Antibody replacements at the surface of an RlpA-like barrel

A loop glutamate, just past two closely spaced cysteines, marks this site on the RlpA-like protein double-psi beta-barrel domain-containing protein of Steinernema hermaphroditum. The binder is an antibody Fv. All structures and binding effects described here are computed, not measured.

Target sequence, possibly one domain of the protein: MFRPLLFVLAIAASTLTAFEFGEEYDGDFTYYDNSGYGACGSEINAAEEDLVAVSASFWTSDNTNNDPLCENVCVEVSYNGNSITVPVKDKCPSCEKQHLDLSKSAFEQLADIDVGHVYGAKWSFQRC

Starting design: VH: EVQLVESGGGLVQPGGSLRLSCAASGFTFSSHGMVWVRQAPGKGLEWVAFISSDGDDKYYADTMKGRFTISRDNSKNTLYLQMNSLRAEDTAVYYCTRNTGPDFDKTVWGQGTLVTVSS VL: DIQMTQSPSSLSASVGDRVTITCSASSSIHYVYWYQQKPGKSPKPWIYRTSHLASGVPSRFSGSGSGTDFTLTISSLQPEDFATYYCQHDQDFPFTFGQGTKVEIK

Binder residues are marked HC (heavy chain) or LC (light chain), and unmarked residues are the target's. Numbering is sequential along each chain.

1. HC D103, in CDR-H3, hydrogen-bonds to the target's H117 and Y119. What does HC D103→G mean for binding? Predicted binding is enhanced, and the replacement is kept. Glycine only grazes T30, so its contacts do not explain the gain; it may let the loop settle more comfortably.

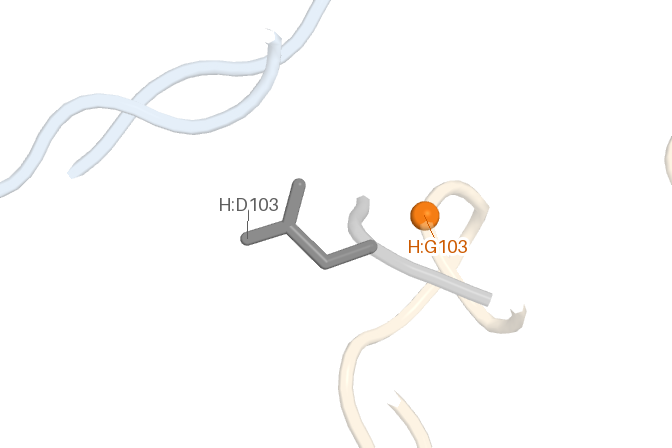
HC D103→G, with the old binder laid onto the new pose, old side chains gray, new ones orange and target residues blue, though none is near enough to draw here. Here and below, any dashes link polar atoms that lie close in one sampled model; some don't hold up in repeat predictions, and the text doesn't count them.

2. HC P102 rests against C92, C95, H99 and D101, while LC Y31 lies against Y32 and N34, hydrogen-bonding to the latter. Does HC P102→D + LC Y31→N outperform the best design so far? No, it is predicted to underperform badly. No reliable pose emerges. A carboxylate beside D101 could be repelled, but either replacement may be responsible.

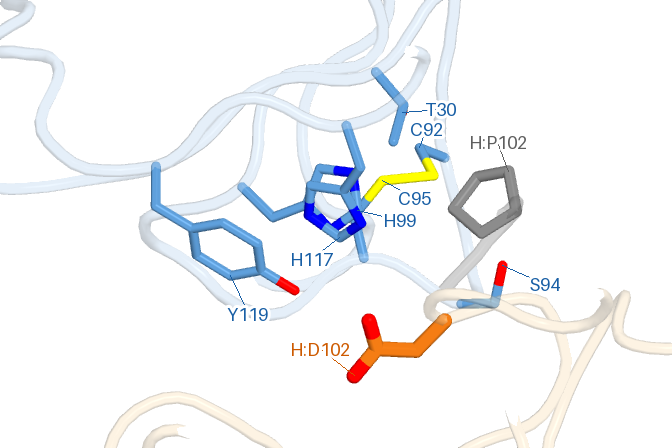
HC P102→D, laid onto the earlier pose, with target C92, C95 and H99.

3. HC G33 hydrogen-bonds to E96 through its backbone, and LC Y31 still meets Y32 and N34. Does HC G33→S + LC Y31→H make a weaker binder? No, a much stronger one is predicted, and both are carried forward. Serine keeps the backbone bond and adds a side-chain bond to E96, which HC S53 releases. Histidine only brushes Y32 and N34, while the LC H30 backbone now bonds to N34. A hydroxyl suits a carboxylate, though the credit cannot be divided.

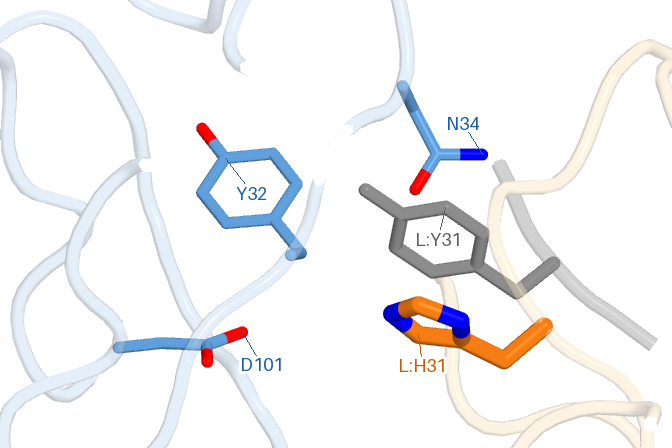
LC Y31→H with target Y32, N34 and D101.

4. HC S33 holds E96 by backbone and side chain. True or false: HC S33→H would favor binding? False; it is predicted to disfavor it. Histidine keeps the backbone bond, leans on E96 and bonds to the C95 backbone, and the light chain gains contacts with T30, Y31 and Y32. These apparently fail to repay the loss of the hydroxyl's bond to E96 and LC H30's bond to N34.

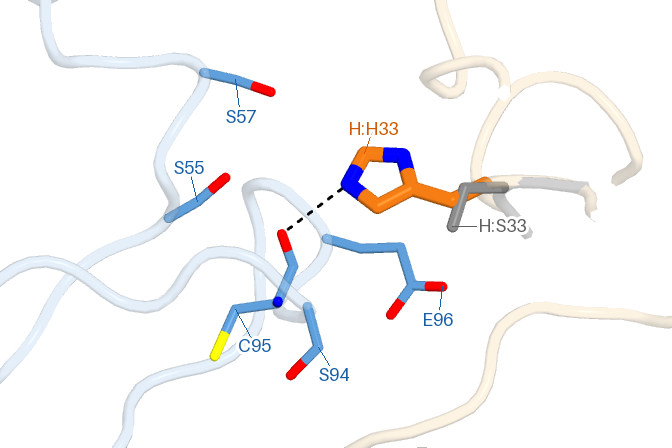
HC S33→H with target S94, C95 and E96.

5. HC N99 and HC G101 both just skim S94. Is HC N99→Y + HC G101→D predicted to strengthen or weaken binding? To weaken it greatly. The binder cannot be placed with confidence, so contacts offer no explanation. This stretch of CDR-H3 may lack room for added bulk or charge.

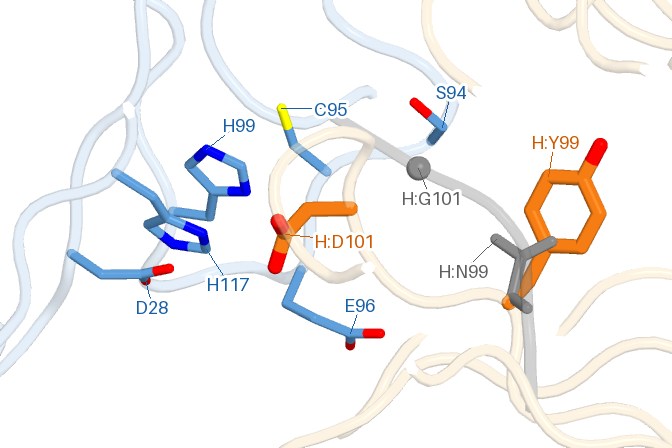
HC N99→Y + HC G101→D with target S94, C95, E96 and H99.

6. HC F104 makes a backbone hydrogen bond to H117; LC H30 makes one to N34 and sits against Y32 and N34. Does HC F104→E + LC H30→R strengthen the binder's hold? Yes, modelled binding strengthens, and both stay. Glutamate retains the backbone bond, lies along H117 and Y119 and hydrogen-bonds to Y119. Arginine packs against Y32 and C92, bonds to the K91 backbone and takes over the D101 salt bridge from LC R49. HC N99 also bonds to the S94 backbone. Both long polar side chains find partners, so either could drive the gain.

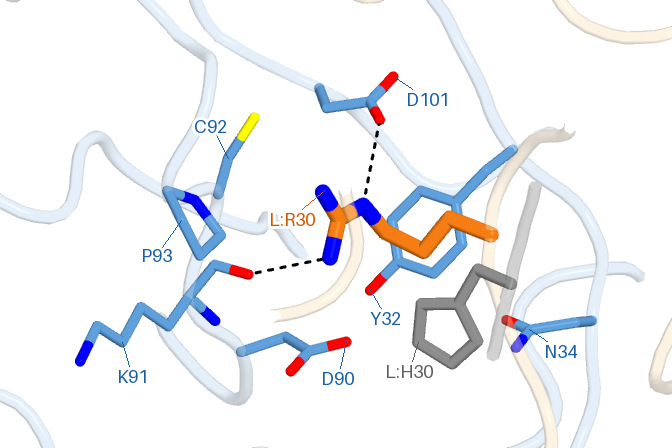
LC H30→R with target Y32, K91, C92 and D101.

7. HC G103 lightly touches T30, H99 and H117, and LC R49 rests on T30. What follows for binding from HC G103→P + LC R49→W? Predicted binding is sharply reduced. Tryptophan still meets T30, but the new proline finds no lasting contact, and HC P102 trades C92, C95 and D101 for H117. A stiffened loop may displace HC P102, although tryptophan's bulk could contribute.

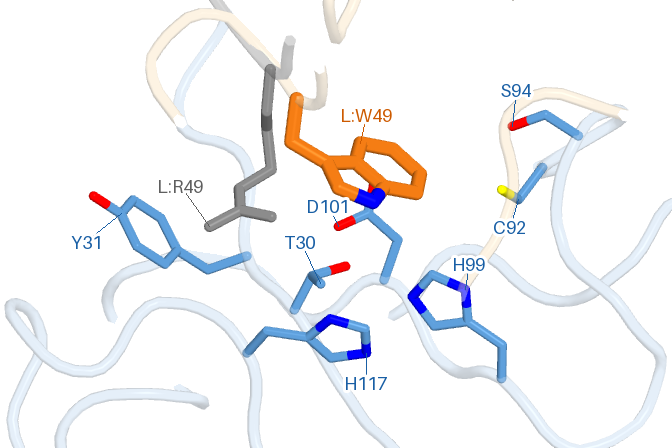
LC R49→W with target T30, Y31 and D101.

8. HC S33 remains hydrogen-bonded to E96. Does the HC S33→D mutant outperform the best design so far? No, its computed binding falls far short. Aspartate makes no stable target contact, and the binder adopts a different pose. The likely cause is that a hydrogen-bond donor has become a negative charge facing E96.

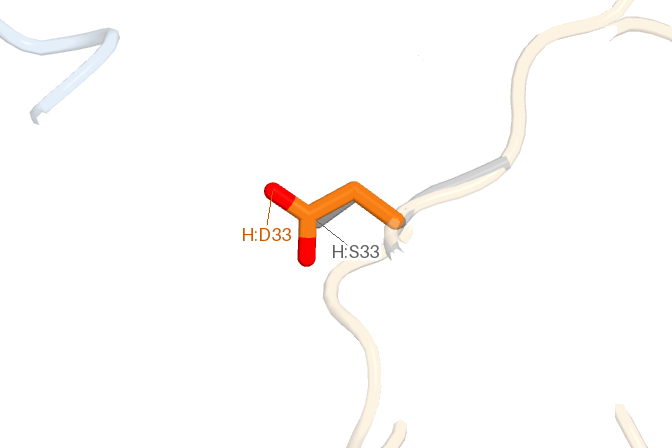
HC S33→D, with the old binder laid onto the new pose and no target residue near enough to draw.

9. HC G103 brushes T30, H99 and H117, while LC R30 engages Y32, K91, C92 and D101. Does HC G103→D + LC R30→H make a weaker binder? No, predicted binding is about unchanged, and the mutant is not adopted. Aspartate bonds to H117, and histidine to the target's N34 and D90. Salt bridges form from LC R49 to D101 and from LC D92 to K91, while HC P102 leaves the cysteines and HC N99 loses its bond. Gains seem to offset losses, suggesting that the value of these starting residues depends on their surroundings.

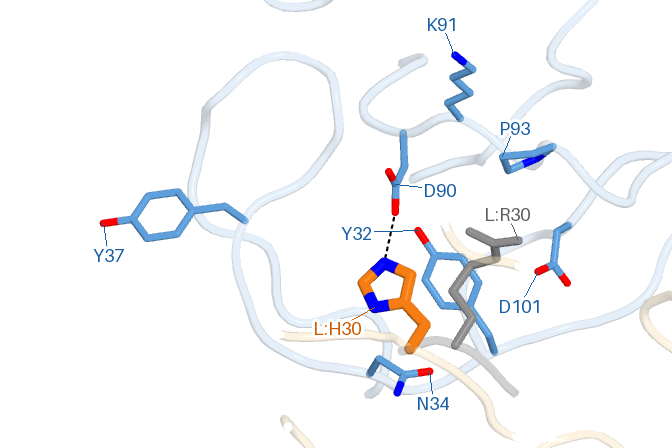
LC R30→H with target N34, D90, K91 and D101.

10. LC S28 hydrogen-bonds to N34 and the S35 backbone. True or false: LC S28→R would favor binding? False; binding is expected to suffer. Arginine still bonds to N34, lies against G36 and forms a salt bridge with the target's D90. However, the S35 bond goes, as do LC R30's bond to K91 and HC E104's packing against Y119. The new charge pair probably costs more than it returns.

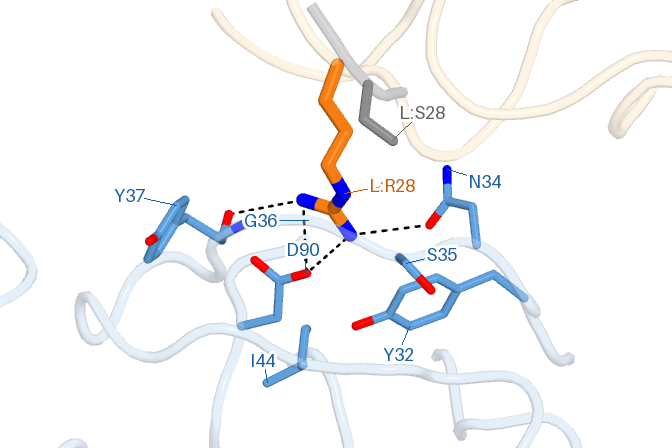
LC S28→R with target N34, S35, G36 and D90.

11. HC P102 nestles against C92, C95, H99 and D101, and LC F95 covers P93 and S94. Is HC P102→I + LC F95→Y predicted to strengthen or weaken binding? To weaken it severely. Isoleucine reaches only S94 and H99, while tyrosine stays on P93 and bonds to its backbone. LC D92 pairs with K91, but HC E104 loses its hold on H117 and its packing against Y119. Isoleucine may fit worse than proline's compact ring, though neither replacement is tested alone.

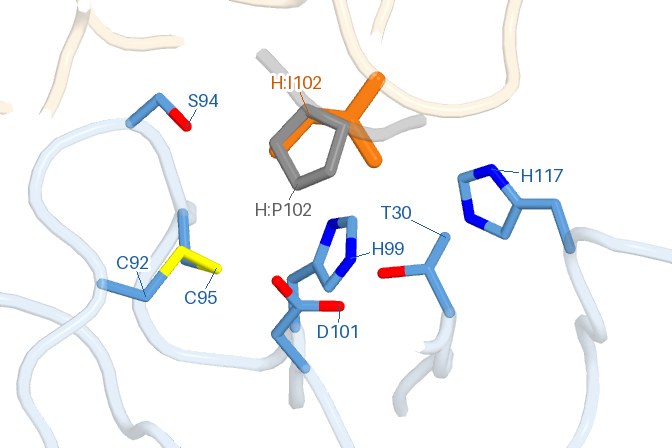
HC P102→I with target C92, S94, C95 and H99.

12. The ring of LC F95 lies over P93 and S94. Does LC F95→K strengthen the binder's hold? No, modelled binding gets much weaker. Lysine scarcely reaches S94, HC N99 loses its bond and HC E104 no longer packs against H117, although LC D92 gains a salt bridge to K91. A flexible, charged chain is probably a poor substitute for an aromatic face against proline.

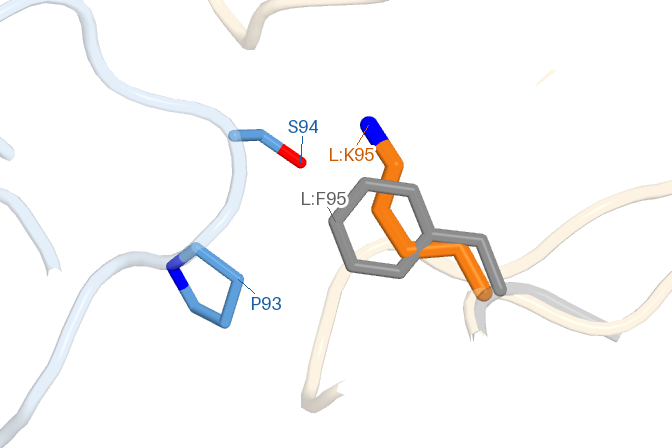
LC F95→K with target P93 and S94.

13. LC R30 and LC H31 both lean on Y32 and make polar contact with D101, and the arginine also reaches K91 and C92. What does LC R30→N + LC H31→L do to binding? Predicted binding drops steeply. No trustworthy pose is found. Asparagine is short and neutral, and leucine's side chain cannot hydrogen-bond, so D101 plausibly loses its partners.

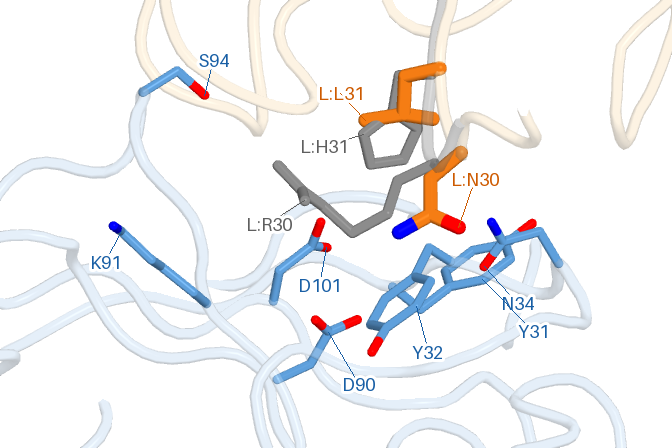
LC R30→N + LC H31→L, laid onto the earlier pose, with target Y32, K91 and D101.

14. HC S53 now makes only glancing contact with E96. Does HC S53→F outperform the best design so far? No, it is predicted to underperform by a wide margin. Phenylalanine merely brushes E96 and K97, while HC N99 loses its bond to S94, LC I29 its bond to N34 and HC E104 its packing against Y119. A large nonpolar ring beside charged residues may nudge the whole interface.

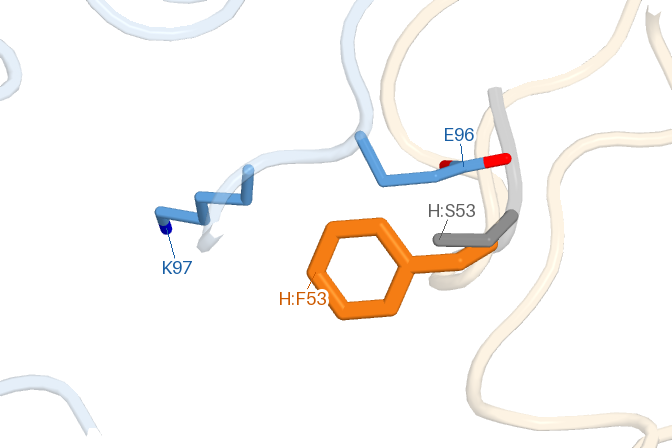
HC S53→F with target E96 and K97.

The best design overall is mutant 6, which carries HC G33→S + HC D103→G + HC F104→E + LC H30→R + LC Y31→H. It is predicted to bind far better than the start, with a confidently modelled interface.

Final design: VH: EVQLVESGGGLVQPGGSLRLSCAASGFTFSSHSMVWVRQAPGKGLEWVAFISSDGDDKYYADTMKGRFTISRDNSKNTLYLQMNSLRAEDTAVYYCTRNTGPGEDKTVWGQGTLVTVSS VL: DIQMTQSPSSLSASVGDRVTITCSASSSIRHVYWYQQKPGKSPKPWIYRTSHLASGVPSRFSGSGSGTDFTLTISSLQPEDFATYYCQHDQDFPFTFGQGTKVEIK

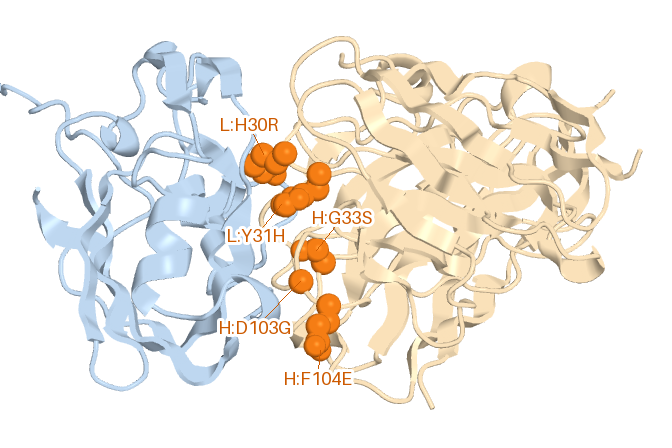
The whole final complex, with the target pale blue, the binder pale orange and side chains that differ from the start as orange spheres.

The predictions favor a binder that surrounds the target's stretch from C92 to E96. That means a small hydrogen-bond donor at HC 33 for E96, a compact proline at HC 102 against the cysteines and H99, and phenylalanine at LC 95 over P93, with HC N99 and LC D90 bonding to S94. On the flanks, they favor side chains at LC 30 and LC 31 that can pack against Y32 and donate hydrogen bonds to nearby aspartates, serine at LC 28 for N34 and S35, and glutamate at HC 104 for H117 and Y119. Glycine at HC 103 helps, though aspartate does about as well when paired with LC H30.

The predictions disfavor an acid or a ring at HC 33, phenylalanine at HC 53, arginine at LC 28 and lysine at LC 95. Paired replacements also caution, less specifically, against crowding or stiffening CDR-H3 and against leaving D101 without a partner.